# Side-chain replacements in a minibinder against Flavobacterium glyoxalase

The target is glyoxalase from Flavobacterium: MNTRDTFISQLRGQAIGTISLESTMEESFQNETLRPILKLQNDLFTAAFASYIEKNKIDFETKTVEAKLVVIDNAIQKDIKFSNTMRGIIIGLFTAEEYAIYSKNTSSINKRMMSMLMERLKSQVQLF

The starting design is an 81-residue minibinder: DARARIERGLARFEALSPEDQARLAGVYAFALEDELEEGYARRRERGGVSDRELDRLFDAVMDPERPDPDAFVAFARLILQ

The predicted pose of the binder on its target:
């Protein structure tokens, strides 16, 4: 029995989205692993982004919606330290089996992971 | 009210230019994630649309690598019916 992985699974909860025999590995990993983690860790991601803004002296609150979205794009896509921190927060909640899958599919899962994080941060800007 | 939020988000999304719709479809889907998930579950239970087609639309809406504005609009309208 793997105690850590049992707690991690309980903490994260159930898969979010469809899981079927027709799902690709990337789709299954997204819905079983990534979505629950991204949802669980949302407040931590928000806090980390707030710290990033402060450290970089970005006057985020006065920007237009368009400008806010660009700041988020740049933080995720161009700031290696920030993006690595965020990736670490997500990977830190993988089970050992999930990490084994990730390690064999790093490029595709990283792309999906960071796209989902970027869109999640953007979704919290007041759009409507 | 989940329905009201979906209606507001859809109305704002449809007012965007086609270029902005393509760019922001995923962002709007994530902004309404909880509401869309609730609507998906309710629509699946109610029936009247194949489970396969409903599942396909929901997955297309939430795919971060291939934002699909037409899928977002179609899915939102389907669960608002």

Nothing here is measured: all structures and outcomes are computed predictions.

## Round 1: Tyr28→Thr

Problem: Is predicted binding to the target worse or better with Tyr28→Thr, in the binder's second helix?

Solution: Worse. Tyr28 rests against the target's Leu127 and Phe128, and with threonine the binder cannot be placed reliably. A short, branched side chain probably cannot cover this hydrophobic end of the target as an aromatic ring does. The starting sequence remains the working design.

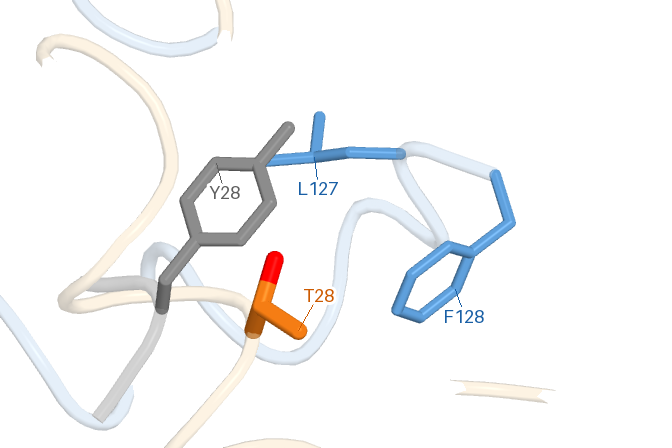
Tyr28→Thr, with the old side chain in gray, the new one in orange, and the target's Leu127 and Phe128 in blue. Dashes in these pictures mark polar contacts in a single prediction; some don't hold up in repeat predictions, and the text doesn't count them.

## Round 2: Gly26→Glu/Glu33→Gln

Problem: What happens to binding when the binder's second helix carries Gly26→Glu/Glu33→Gln?

Solution: It is predicted to deteriorate, and both replacements are dropped. Gly26 grazes the target's Glu119, while Glu33 forms a salt bridge with the target's Arg120. The variant has no dependable bound arrangement. Putting an acid beside Glu119 could cause repulsion, and neutralizing position 33 removes an attraction, but this round cannot separate the effects.

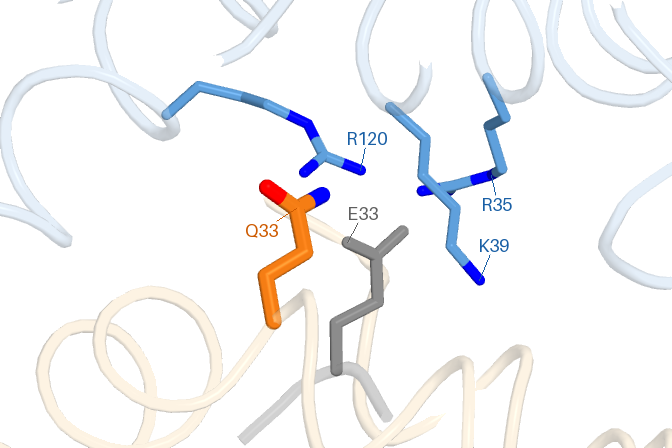
Glu33→Gln with the target's Arg35, Lys39 and Arg120.

## Round 3: Glu33→Arg

Problem: Does Glu33→Arg improve complementarity at the interface?

Solution: No, predicted binding worsens. The acid that pairs with the target's Arg120 is gone, and the binder's placement becomes uncertain. With the target's Arg35 and Lys39 also nearby, arginine would put a positive charge into positive surroundings, a likely reason for the loss. Glu33 stays.

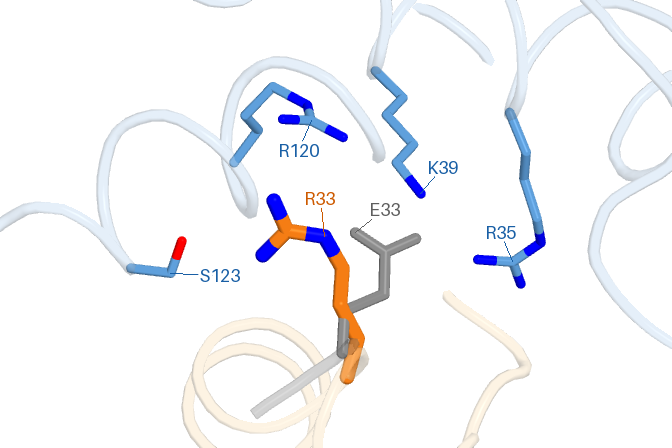
Glu33→Arg with the target's Arg35, Lys39, Arg120 and Ser123.

## Round 4: Glu65→Pro

Problem: Where does Glu65→Pro, in the loop after the binder's third helix, land relative to the working design?

Solution: Above it in the prediction, so Pro65 is carried forward. Glu65 lies against the target's Lys111 and Arg112 and pairs with the charge of Arg112, whereas proline only brushes that arginine. The contacts do not explain the gain. Proline restricts the backbone and might steady a useful loop shape.

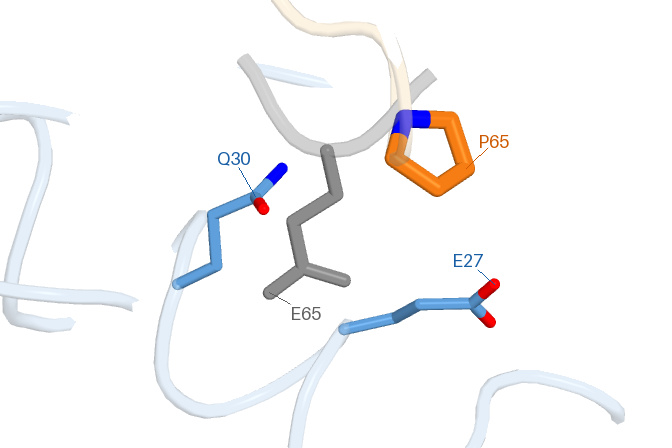
Glu65→Pro with the target's Glu27 and Gln30, the old binder laid onto the new pose.

## Round 5: Glu37→Gln/Asp63→Ser

Problem: Gain, loss or no change from Glu37→Gln/Asp63→Ser, in the binder's second and third helices?

Solution: Essentially no predicted change, and neither is adopted. Glu37 has a salt bridge to the target's Lys39, while glutamine only skims Lys39 and Ile16. Asp63, which in the working design pairs with the target's Arg35, gives way to a serine with a backbone hydrogen bond to the target's Gln30.

Elsewhere, binder Arg23 gains a salt bridge to target Glu66, and binder Arg66 approaches the like charge of target Lys122. These gains and losses may cancel.

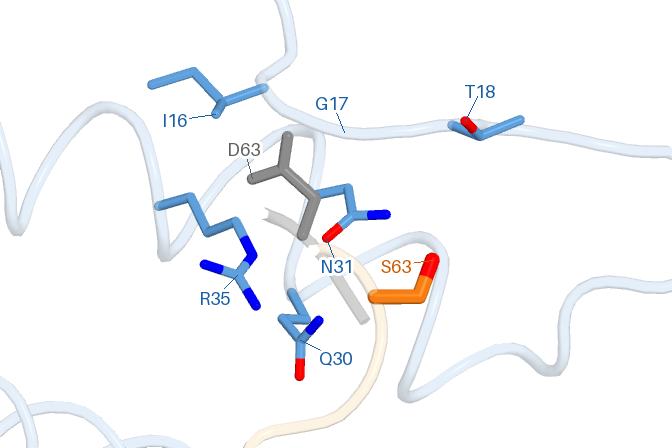
Asp63→Ser with target residues including Thr18, Gln30, Asn31 and Arg35.

## Round 6: Ala41→Leu

Problem: Ala41→Leu, further along the binder's second helix: keep or toss?

Solution: Toss; binding is expected to worsen. Ala41 has no consistent contact with the target, and the leucine variant yields no trustworthy complex, so contacts offer no explanation. The larger side chain might disturb the binder's own packing.

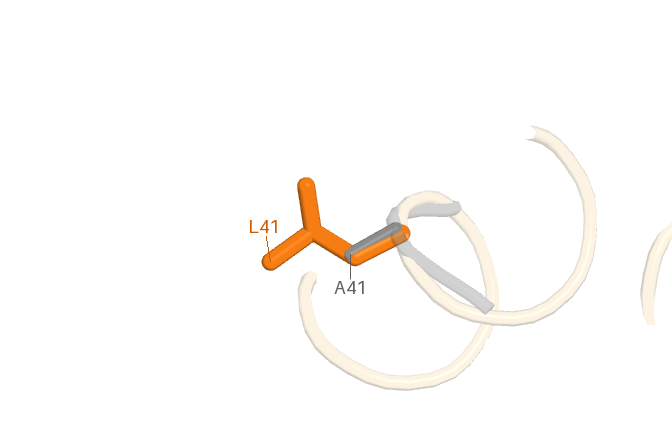
Ala41→Leu, the variant laid onto the earlier design's pose, with no target residue near enough to draw.

## Round 7: Asp63→Asn

Problem: Is predicted binding worse or better with Asp63→Asn, at the end of the binder's third helix?

Solution: Better, and Asn63 joins the working design. Aspartate's salt bridge to the target's Arg35 is exchanged for glancing contacts with the target's Gln30, Asn31 and Arg35, which alone do not account for the improvement. Asparagine has nearly the same shape but can both donate and accept hydrogen bonds, which may suit these neighboring amides.

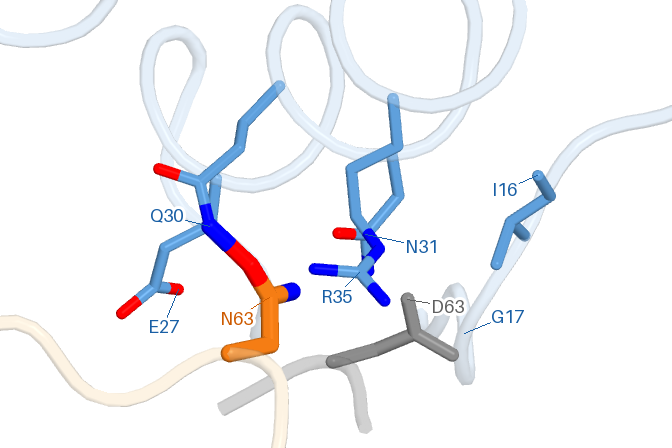
Asp63→Asn with target residues including Glu27, Gln30, Asn31 and Arg35.

## Round 8: Arg8→Tyr/Arg12→Trp

Problem: What happens to binding when the binder's first helix carries Arg8→Tyr/Arg12→Trp?

Solution: It weakens in the prediction, so both arginines stay. Arg12 leans on the target's Phe128 and Arg8 just reaches it, but neither new ring holds a contact with the target. Binder Ala31 also loses Phe128, and binder Val27 trades the target's Glu119 for Leu127. Arginine's flexible chain may fit around Phe128 more easily than a rigid ring, though neither replacement can be blamed individually.

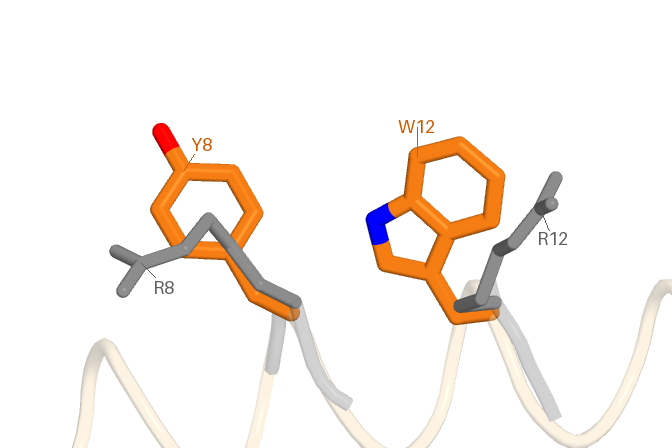
Arg8→Tyr/Arg12→Trp, the old binder laid onto the new pose, with no target residue near enough to draw.

## Round 9: Met62→Phe

Problem: Does Met62→Phe, in the binder's third helix, improve the fit to the target?

Solution: No, computed binding is about the same, and the working design keeps Met62. Either residue makes a backbone hydrogen bond to the target's Arg35, and in the variant binder Asn63 adds one to the target's Gln30. A backbone bond needs no particular side chain, so the ring appears to add little in this setting.

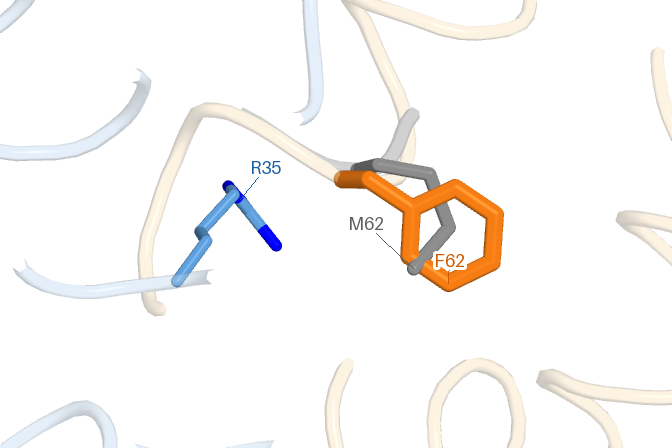
Met62→Phe with the target's Arg35.

## Round 10: Glu33→Gln

Problem: Where does Glu33→Gln on its own land relative to the working design?

Solution: Below it in predicted binding, so Glu33 is retained. Glutamine loses the salt bridge to the target's Arg120 and finds no lasting partner. Binder Glu37 also parts from target Lys39, and binder Asp59 from target Thr18. New backbone hydrogen bonds from binder Pro64 to target Gln30 and Arg35, and contact between binder Pro65 and target Glu27, do not compensate.

Glutamine is close to glutamate in size. Together with round 3, this suggests that the negative charge is what matters here.

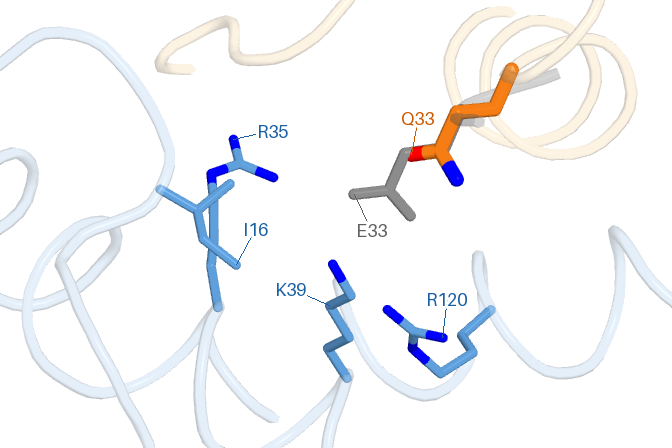
Glu33→Gln with the target's Ile16, Arg35, Lys39 and Arg120.

## Round 11: Leu32→Gly

Problem: Gain, loss or no change from Leu32→Gly, in the binder's second helix?

Solution: A large predicted loss, and Leu32 stays. Leucine sits against the target's Phe128, whereas the glycine variant finds no convincing position on the target. Glycine removes the hydrophobic side chain and tends to destabilize helices, so both the contact and the helix behind it may suffer.

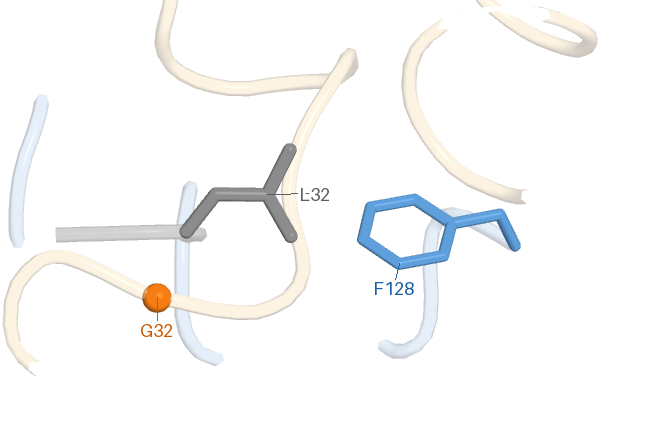
Leu32→Gly with the target's Phe128, the variant laid onto the earlier design's pose.

## Round 12: Val27→Glu

Problem: Val27→Glu, in the same helix: keep or toss?

Solution: Toss; modelled binding is far worse. Val27 nestles among the target's Glu119, Lys122 and Ser123, and glutamate keeps only Ser123. The binder shifts: its Arg5 leaves target Phe128, its Tyr28 leaves target Leu127, its Phe30 moves from target Glu119 to Ser123 and Gln124, and its Asn63 meets target Gln30.

Although the residues around Val27 are polar, their carbon chains offer a packing surface. A charge is probably costly to bury there, especially an acid beside Glu119.

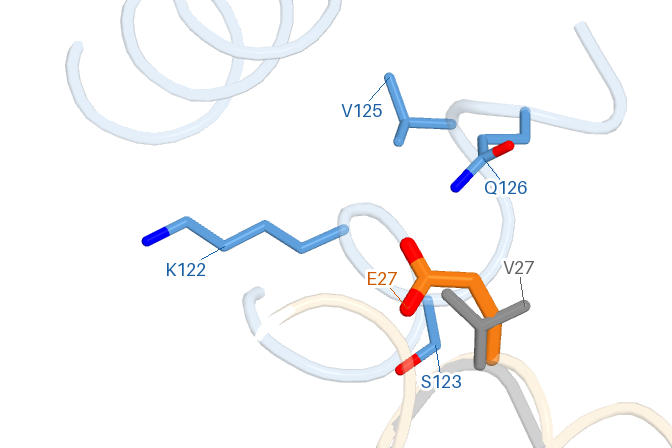
Val27→Glu with the target's Lys122, Ser123, Val125 and Gln126, the old binder laid onto the new pose.

## Round 13: Leu32→Ile/Asp55→Pro

Problem: Is predicted binding worse or better with Leu32→Ile/Asp55→Pro, in the binder's second and third helices?

Solution: Neither; it is roughly unchanged, and the pair is not carried forward. Isoleucine meets the target's Phe128 as leucine does, which fits a need for hydrophobic bulk at position 32. Asp55 has only a faint contact with the target's Thr18, and proline has no persistent one. Binder Asp59 stops packing against Thr18, and binder Met62 loses its backbone bond to target Arg35, at no evident net cost.

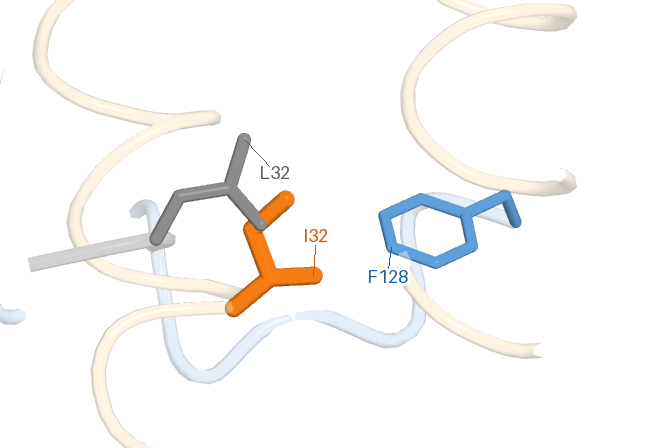
Leu32→Ile with the target's Phe128.

## Round 14: Gly9→Phe

Problem: What happens to binding when the binder's first helix carries Gly9→Phe?

Solution: It is expected to deteriorate, so Gly9 remains. Glycine hardly reaches the target's Phe128, while the new ring presses against it, and binder Phe58 gains contact with target Gly17. However, binder Arg5 and Leu32 both lose Phe128, and binder Val27 loses target Glu119. The ring seems to make its own contact by displacing established ones.

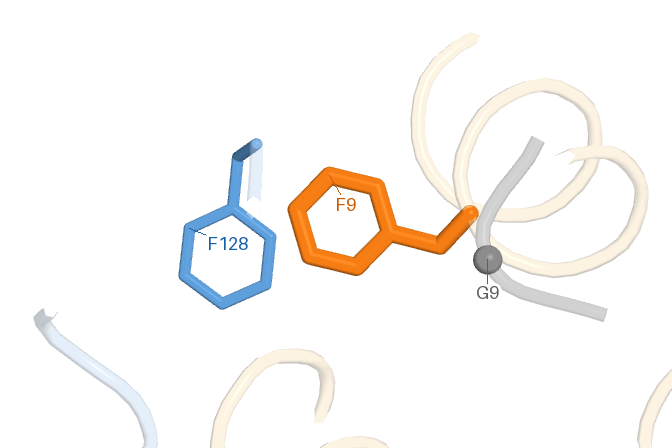
Gly9→Phe with the target's Phe128.

## Round 15: Gln21→Arg/Gly26→Arg

Problem: Does Gln21→Arg/Gly26→Arg, in the binder's second helix, improve complementarity at the interface?

Solution: Yes, predicted binding improves, and both enter the working design. Where Gly26 only grazes the target's Glu119, Arg26 lies along it and forms a salt bridge. Binder Asn63 also settles against target Asn31. Position 21 has no stable target contact before or after. The new charge pair is a plausible cause, but neither replacement is tested alone.

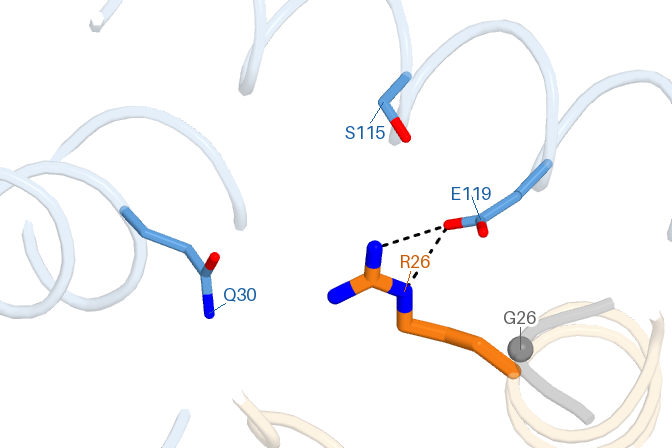
Gly26→Arg with the target's Gln30, Ser115 and Glu119.

## Round 16: Met62→Phe

Problem: Where does Met62→Phe land relative to a working design that now includes Arg21 and Arg26?

Solution: Above it in the prediction, and Phe62 is kept. Methionine now makes only marginal contact with the target's Arg35, whereas phenylalanine rests against it, as flat rings often do with arginine. The gain comes despite lost packing between binder Glu33 and target Lys39, and between binder Asn63 and target Asn31.

The same replacement is neutral in round 9. The added arginines may seat the binder a little differently, making the ring useful.

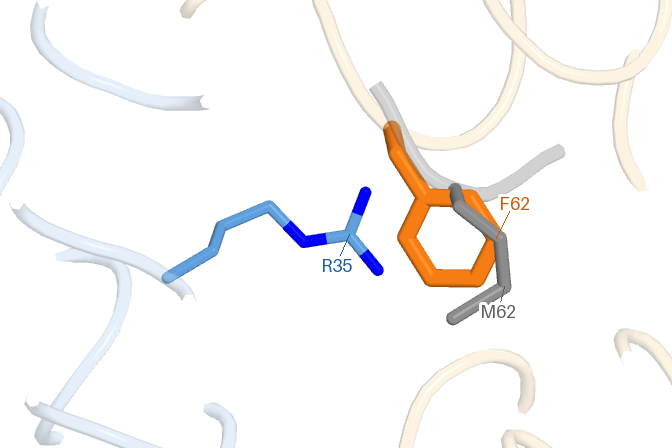
Met62→Phe with the target's Arg35.

## What this target wants from a binder

The best design overall carries Gln21→Arg/Gly26→Arg/Met62→Phe/Asp63→Asn/Glu65→Pro. It is predicted to bind far better than the starting design, with a confidently modelled interface.

Its sequence is: DARARIERGLARFEALSPEDRARLARVYAFALEDELEEGYARRRERGGVSDRELDRLFDAVFNPPRPDPDAFVAFARLILQ

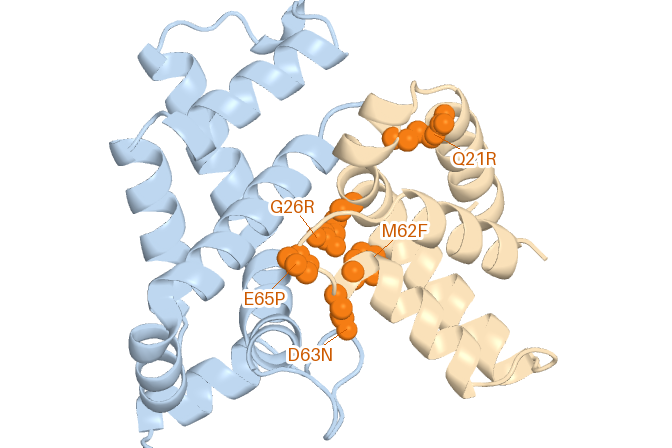
The whole final complex, with the target in pale blue, the binder in pale orange, and side chains that differ from the start as orange spheres.

The predictions favor a binder that encloses the target's Leu127 and Phe128. On the second helix, that means an aromatic residue at position 28 and a sizeable hydrophobic one at 32, supported by Ala31 and by Arg5 and Arg12 from the first helix. Compact, nonpolar Val27 suits the target surface formed by Glu119, Lys122 and Ser123.

They also favor matched charges along the second helix. The clearest case is an acid at binder position 33, which in the final design pairs with the target's Arg35 and Arg120. Binder Arg26 pairs with target Glu119, and binder Glu37 with target Lys39, though neither contribution is isolated.

On the third helix and its loop, where binder Asp59 hydrogen-bonds to target Thr18, the favored replacements are uncharged: Asn63 bonding to target Asn31, Pro65 against target Arg112, and, once Arg21 and Arg26 are present, Phe62 against target Arg35. A salt bridge in this region is not always worth keeping.

The predictions disfavor threonine at binder position 28, glycine at 32, an acid at 27, and a neutralized or reversed charge at 33. They also disfavor leucine at 41 and the extra aromatic rings tried on the first helix, even when one of them reaches the target's Phe128.